User: The target is a bacterial metallo-beta-lactamase domain-containing protein: MEVFFPGSSKVDRRFAVEFVELREREPTLVGPASVTPFVVKHASGAPAYALRVEYGERVISYSGDTEWTESLVDAARGADLFVCEAYFFEKKIKYHLDYQTLRENRHRLDCRRVVLTHMKADMLHRHDEADMECAHDGLVITL

The starting binder is a nanobody: DVQLVESGGGLVQPGGSLRLSCAASESISGISPMAWYRQGPGEQRELVAVITKIGLTNYADSVKGRFTISRDNAKNMVYLLMSNLRPEDTAVYYCNRYPFGPWGQGTQVTVSS

Modelled complex:
């Protein structure tokens, strides 16, 4: 899986570009960080991944676009921050995670903080009904 | 600063096993990743194995299936269990707190008939 540019591979530039293939559940050292992908449930032509990024003592995980899948429990384990999709408030749609499903499973996510993202109008309209933290433009989180 | 002290190396015959230990002078329980590297004669240091905070592991292709990295955070220890050793595994082995941890003197592993 390419992690830099779509369709870009061995382009000769005035700086080195290295492509590092990620393999599911295998930590790969990328600069000062460790990146571990977890296969999630989304149709994209290639495996879709949640990502767990570890840097020193900090861990940030990101769900990507996905339905609920058990891989999210592993991706979020021990994270200081899990940034997770909540596409609709309650509506279930293939390949996307709704807030209600996430709330029902929150107790299984062993992480310090969950922040919801990738919210459509339905979810945005009802975000004040959510008992979980919702992202917004300009949100800055210090870990 | 954390000091890392490697031990458990030695002379072993091909096909043999060794367990390397890495003792940390301070807690490593929140630190990820921890790694083992090795450096053979005239070679550059190469990554052998890595273990994350939650125990996920990865290995160099040359040792996959033969080596196992583990950690015991309560004891501030990282281990490398090496099985089915080959002469090309001969090297000084170092543990490291990725990416900027200090390097100790390492422990010599020599695989020779």
């Amino acid at each position: 899986m390419e992690v830099f540019f779509p369709g870009s591979s061995k382009v000769d530039r005035r700086f080195a570009v290295e492509f590092v293939e990620l393999r599911e559940r295998e930590p790969t050292l990328v600069g000062p960080a460790s990146v571990t992908p977890f296969v999630v449930k989304h149709a994209s032509g290639a495996p879709a991944y949640a990502l767990r990024v570890e840097y020193g003592e900090r861990v940030i995980s990101y769900s990507g676009d996905t339905e609920w899948t058990e891989s999210l429990v592993d991706a979020a384990r021990g994270a200081d921050l899990f940034v997770c999709e909540a596409y609709f408030f309650e509506k279930k749609i293939k390949y996307h995670l709704d807030y209600q499903t996430l709330r029902e499973n929150r107790h299984r996510l062993d992480c310090r903080r969950v922040v919801l993202t990738h919210m459509k109008a339905d979810m945005l309209h009802r975000h004040d009904e959510a008992d979980m933290e919702c992202a917004h433009d300009g949100l800055v989180i210090t870990l | 600063d954390v000091q890392l002290v490697e031990s458990g190396g030695g002379l072993v015959q091909p096909g043999g096993s060794l367990r390397l230990s890495c003792a940390a002078s301070e807690s490593i329980s929140g630190i990820s990743p921890m790694a083992w590297y090795r450096q053979g004669p005239g070679e550059q240091r190469e990554l052998v194995a890595v273990i994350t905070k939650i125990g996920l592991t990865n290995y160099a292709d040359s040792v996959k299936g033969r080596f196992t990295i583990s950690r015991d955070n309560a004891k501030n220890m990282v281990y490398l269990l090496m099985s089915n050793l080959r002469p090309e595994d001969t090297a000084v082995y170092y543990c490291n707190r990725y990416p900027f941890g200090p390097w100790g003197q390492g422990t010599q592993v020599t695989v020779s008939s």

Where do they meet?

Advisor: The modelled site spans target strands carrying Leu29, Ser34, Thr36, Arg52 and Glu54, and loops carrying Pro27, Gly31, Pro32 and Glu57. All three of the nanobody's binding loops, the CDRs, reach it. Numbering runs sequentially along each chain, without an antibody scheme. Every structure and binding outcome here is computed, not measured in a laboratory.

User: What is the expected outcome of S32A/N58W relative to the starting design?

Advisor: Binding is likely much impaired, and the candidate has no reliable pose. Originally, the binder's Ser32 in CDR1 hydrogen-bonds to target Glu54, while its Asn58 in CDR2 lies against target Glu26 and Pro27, bonding to the latter's backbone. Neither new side chain can be assumed to replace those bonds, and either swap could be responsible.

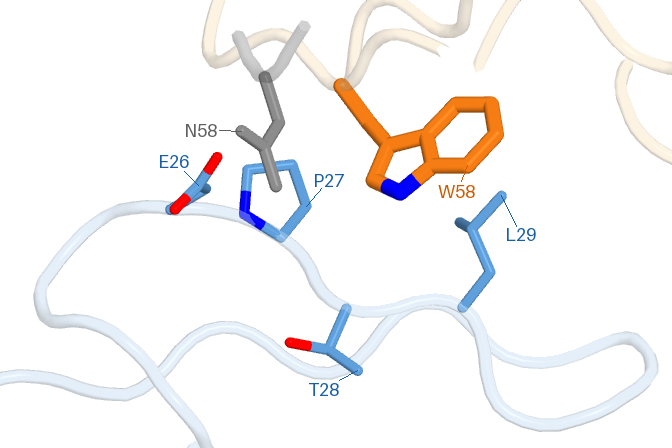
N58W near target Glu26, Pro27 and Leu29, with the old side chain gray, the new one orange and target residues blue. Only one of the repeated predictions is pictured each time, with dashes for its possible hydrogen bonds; the description keeps to bonds found in a majority of the models.

User: Does V50W weaken or strengthen binding?

Advisor: It weakens predicted binding sharply. The binder's Val50 in CDR2 rests against target Leu29, a compact hydrophobic pairing. With tryptophan, no convincing pose emerges, probably because the large ring does not fit.

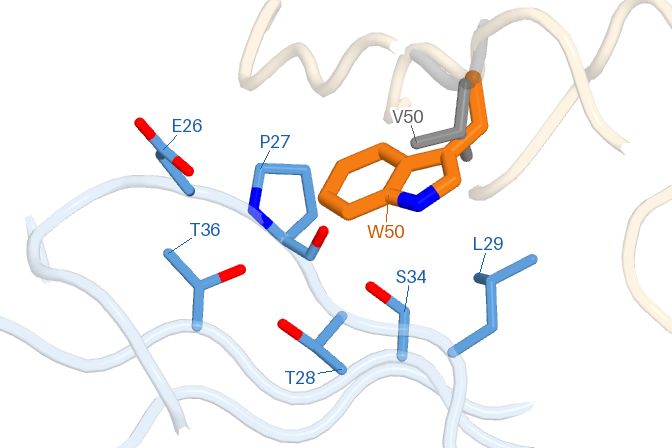
V50W, overlaid on the earlier pose, near target Pro27, Leu29 and Ser34.

User: Is G30S/I31L/P33L/N58W a stronger or weaker binder than the starting design?

Advisor: Stronger, by prediction, so it becomes the best design so far. Binder position 33 trades target Leu29 for Glu54 while keeping Ser34. Trp58 gives up the asparagine's contacts and covers Leu29, which the framework's Leu47 leaves. The binder's Arg97 in CDR3 gains a salt bridge to target Glu57, while positions 30 and 31 still only graze the target.

No single swap can take the credit. Still, Trp58 is tolerated here, which casts suspicion on S32A in the first candidate.

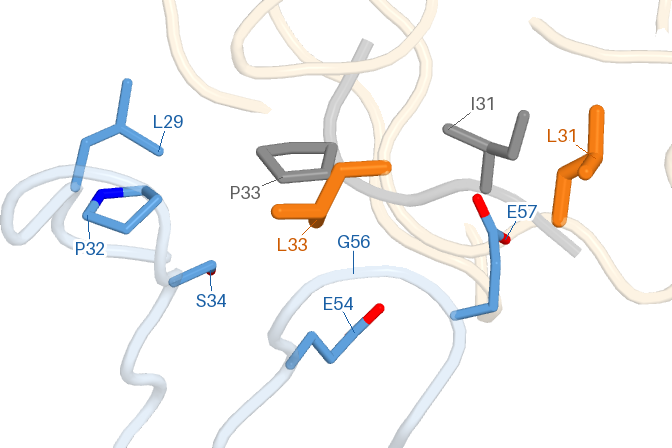
P33L and I31L near target Leu29, Ser34, Glu54 and Glu57.

User: Starting from that design, what does L33M do to affinity?

Advisor: It lowers predicted affinity. The binder's Met33 touches target Ser34 and Glu54 just as leucine does, and its Phe100 even gains contact with target Pro32. The contacts don't explain the loss, though flexible methionine may fit less snugly than branched leucine.

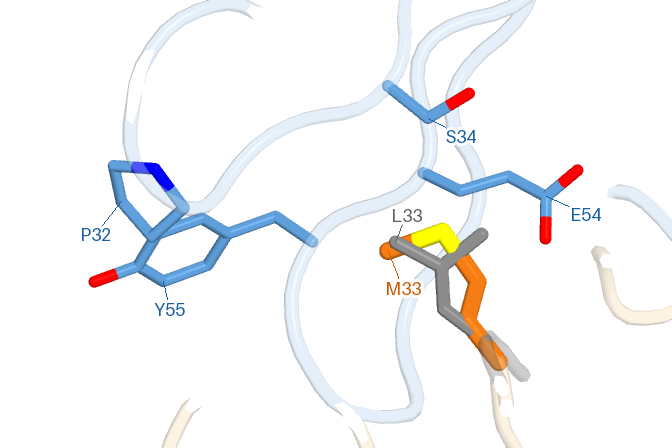
L33M near target Pro32, Ser34 and Glu54.

User: Is L33F an improvement over the best design so far?

Advisor: No, it is predicted to be a large step backward, with no dependable pose. The space that the binder's Leu33 fills beside target Ser34 and Glu54 may be too tight for a rigid aromatic ring. Leucine stays.

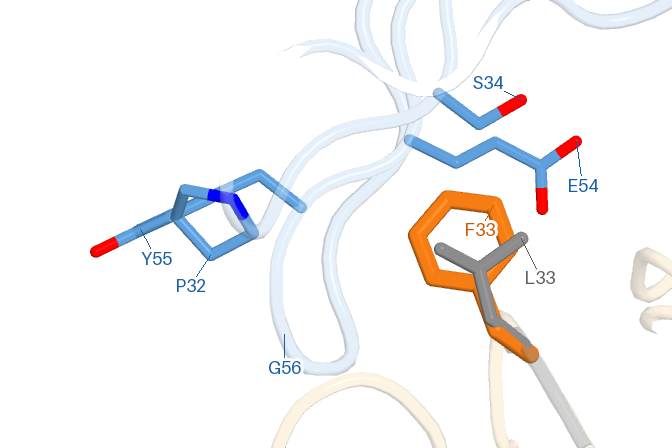
L33F, overlaid on the earlier pose, near target Pro32, Ser34 and Glu54.

User: What outcome is expected for L56Y?

Advisor: Binding is likely improved, and the swap is carried forward. The binder's Leu56 in CDR2 touches target Pro27 and Thr36. Tyrosine keeps both, reaches Phe38 and Arg25, and hydrogen-bonds to Arg25. A ring with a polar tip seems well suited to this patch, where hydrophobic surface adjoins a charged group.

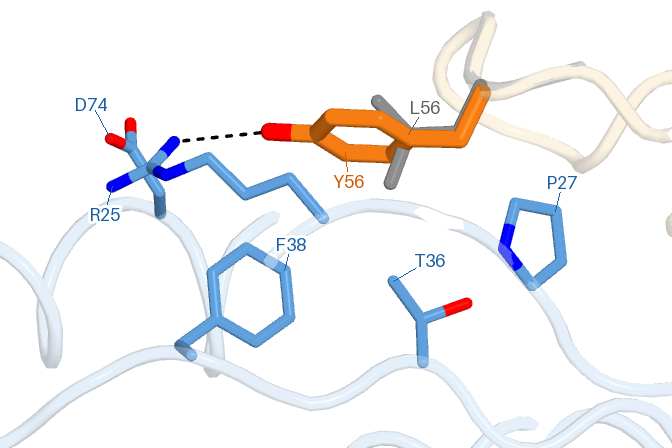
L56Y near target Arg25, Pro27, Thr36 and Phe38.

User: Does S30P/S32T/T57V/Y98L weaken or strengthen binding?

Advisor: It greatly weakens modelled binding, leaving the pose uncertain. Binder positions 30 and 57 hardly meet the target, but the other two are well engaged. Ser32 hydrogen-bonds to target Glu54 and, through a backbone bond, Glu57. Tyr98 in CDR3 lies against target Leu29 and Pro32 and bonds to the Gly31 backbone, which a leucine side chain cannot do. Disturbing these two is a plausible cause, but no swap is isolated.

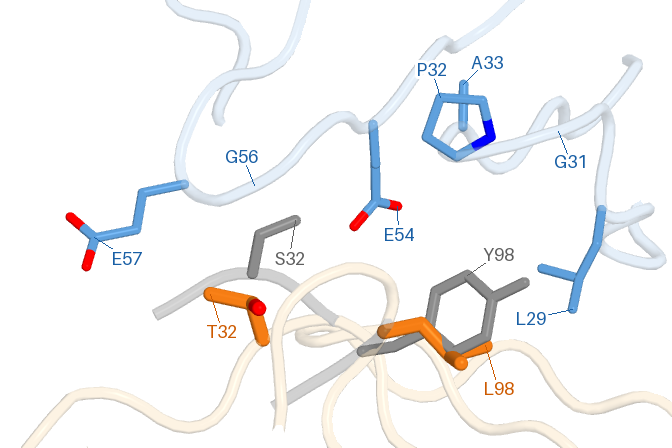
S32T and Y98L near target Leu29, Gly31, Pro32, Glu54 and Glu57.

User: Is S32P/L33V/I54K/R97K stronger or weaker than the best design so far?

Advisor: Much weaker in the prediction, and the pose shifts. Binder residues 32 and 33 leave their partners around target Glu54 for Leu29. The binder's Ile54 in CDR2 normally lies against target Arg52 and Arg77, but Lys54 sits by Glu54, Glu57 and Val59, perhaps repelled by the arginines.

Binder position 97 loses its salt bridge, and Tyr56 loses its bond to target Arg25. New contacts, including a bridge from binder Lys53 to target Glu57, apparently fail to compensate.

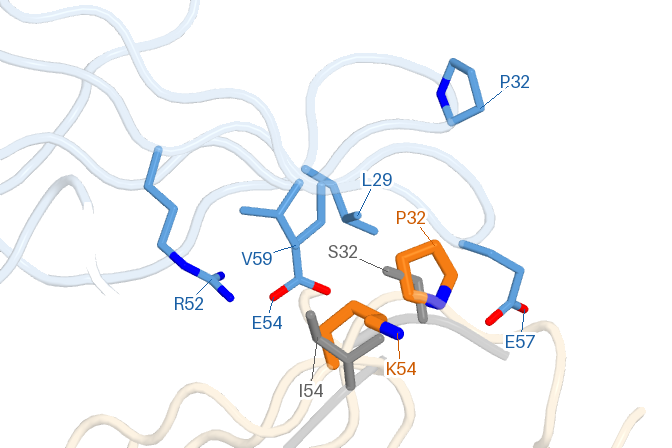
I54K and S32P, with the old binder overlaid on the new pose, near target Leu29, Arg52, Glu54 and Glu57.

User: What does S32A/T52A/I54T/Y56F do to affinity?

Advisor: Predicted affinity falls steeply, and no trustworthy pose remains. The binder loses the hydroxyls of Ser32 and Tyr56, whose hydrogen-bond partners are target Glu54 and Arg25. It also shrinks Thr52, which touches target Pro27 and Glu54, and Ile54 beside the target arginines. Any of these losses could contribute.

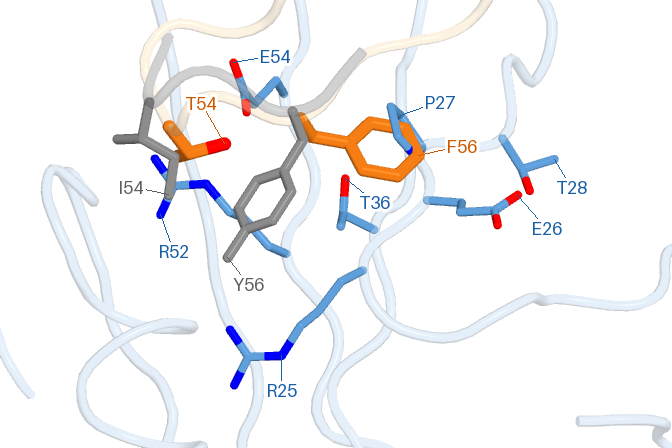
Y56F and I54T, overlaid on the earlier pose, near target Arg25, Pro27, Thr36 and Arg52.

User: Is S32H an improvement?

Advisor: No, it is a major predicted setback. The binder's His32 still touches target Glu57 but loses serine's hydrogen bonds to Glu54 and Glu57. The binder's Arg97 bridge also disappears, although its framework Lys64 gains one with target Glu26. This lone swap suggests that position 32 needs a small hydrogen-bonding side chain, consistent with the poor showing of every other candidate that replaces Ser32.

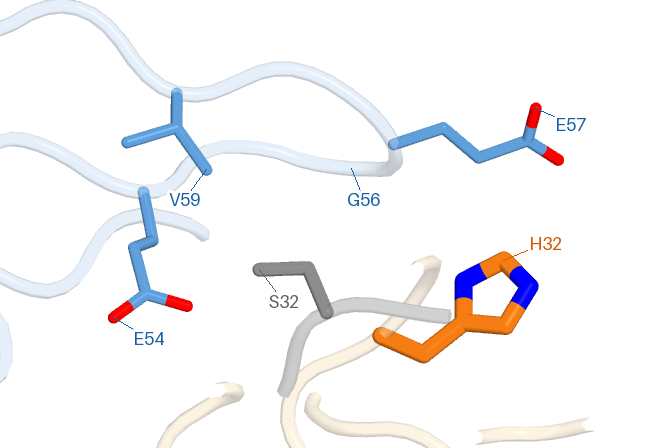
S32H near target Glu54, Gly56 and Glu57.

User: What is the expected outcome of I54K/W58K?

Advisor: Binding is likely much impaired, with no settled pose. The binder's Ile54 contacts target Arg52 and Arg77, and its Trp58 covers target Leu29. Lysines would put positive charge beside two arginines and a hydrophobic side chain. Both look unfavorable, but their effects cannot be separated.

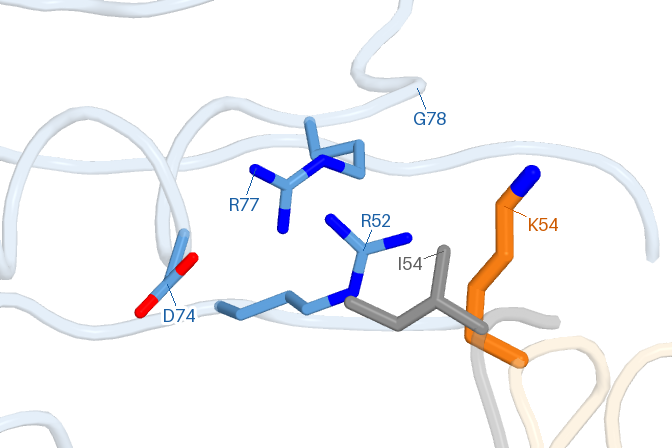
I54K near target Arg52, Asp74 and Arg77.

User: Does T57P/P99A weaken or strengthen binding?

Advisor: It strengthens predicted binding, and both swaps are kept. Binder position 57 in CDR2 only brushes target Pro27 before and after, and Ala99 in CDR3 touches target Pro32 as the proline does. These contacts don't account for the gain. Adding one proline and removing another may change which loop shapes are favored.

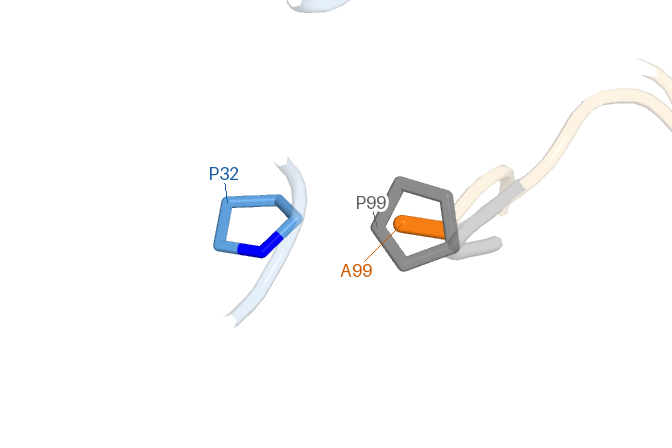
P99A beside target Pro32.

User: Is T52Y/I54W/W58V/R97H stronger or weaker than the best design so far?

Advisor: Far weaker, as modelled, and without a credible pose. Large rings replace the binder's Thr52 and Ile54, possibly crowding the target around Pro27, Glu54 and Arg52. Valine offers less cover for target Leu29, and the shorter, mostly neutral histidine is a poor substitute in the salt bridge to target Glu57. The blame cannot be assigned to one swap.

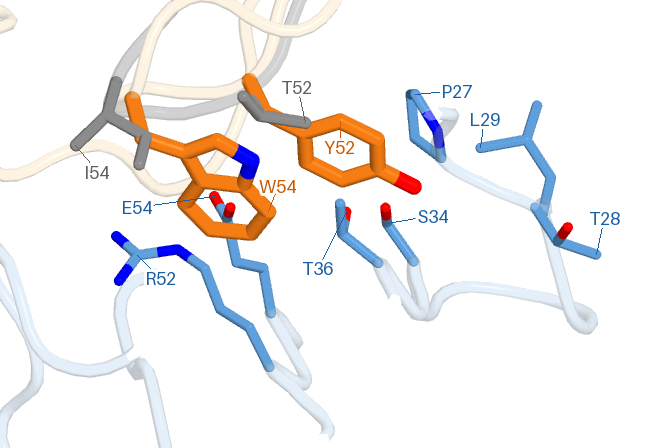
T52Y and I54W, overlaid on the earlier pose, near target Pro27, Arg52 and Glu54.

User: What does T52K/R97K do to affinity?

Advisor: It lowers expected affinity greatly, and the pose is unresolved. Lysine might seem a good partner for target Glu54, but it may be too long for the space that the binder's Thr52 occupies beside Pro27. Binder Lys97 keeps the charge but lacks arginine's reach and forked tip for pairing with target Glu57. Either could matter.

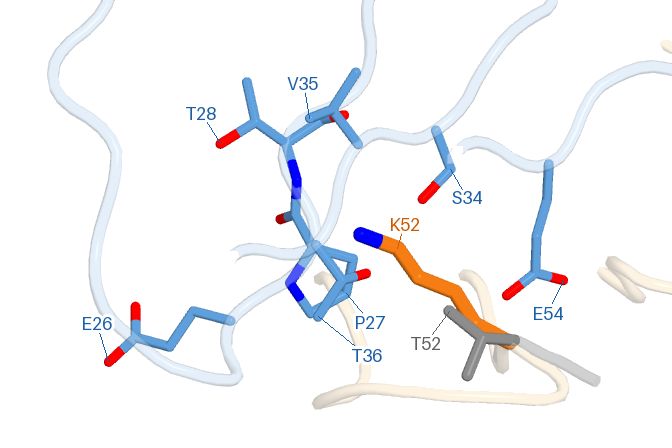
T52K, overlaid on the earlier pose, near target Pro27, Ser34, Thr36 and Glu54.

User: Is S32A/I54N/Y56M/R97L an improvement?

Advisor: No, the prediction is a long step backward, with no reliable placement. The swaps remove the binder groups that bond to target Glu54, Arg25 and Glu57, and make the residue beside target Arg52 and Arg77 polar. The combined loss probably undermines the interface.

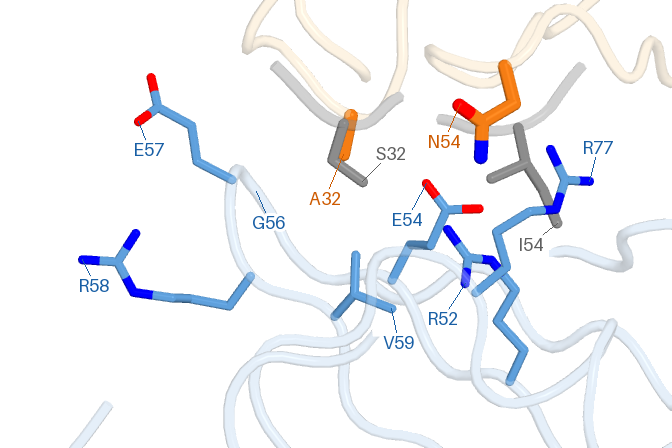
S32A and I54N near target Arg52, Glu54, Glu57 and Arg77.

User: Which design is best overall?

Advisor: The one carrying G30S/I31L/P33L/L56Y/T57P/N58W/P99A, which has a confidently modelled interface and is predicted to bind far better than the start.

Its sequence is: DVQLVESGGGLVQPGGSLRLSCAASESISSLSLMAWYRQGPGEQRELVAVITKIGYPWYADSVKGRFTISRDNAKNMVYLLMSNLRPEDTAVYYCNRYAFGPWGQGTQVTVSS

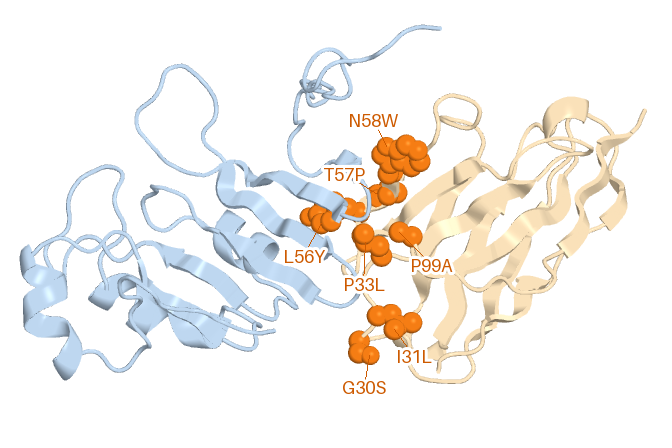
The final complex, with the target pale blue, the binder pale orange and side chains that differ from the start as orange spheres.

User: What does this target want from a binder?

Advisor: The predictions favor polar partners for the target's Glu54 and Glu57: a small serine at binder position 32, an arginine at 97, and a backbone hydrogen bond between Lys53 and Glu54. They favor hydrophobic cover for target Leu29 from the binder's Val50, Trp58 and Tyr98, with Tyr98 also bonding to the target's Gly31 backbone.

Elsewhere on the binder, they favor leucine at 33 against target Ser34 and Glu54, compact threonine at 52, and uncharged isoleucine at 54 against the target arginines. Tyrosine at 56 suits target Arg25, Pro27 and Phe38, and Pro57 and Ala99 help as a pair.

Single swaps give the clearest support for Tyr56, and argue against histidine at 32, methionine or phenylalanine at 33, and tryptophan at 50. More tentatively, since the evidence comes from combined swaps, the predictions favor keeping Arg97 and Tyr98 and avoiding lysine at 52, 54 and 58 or large rings at 52 and 54.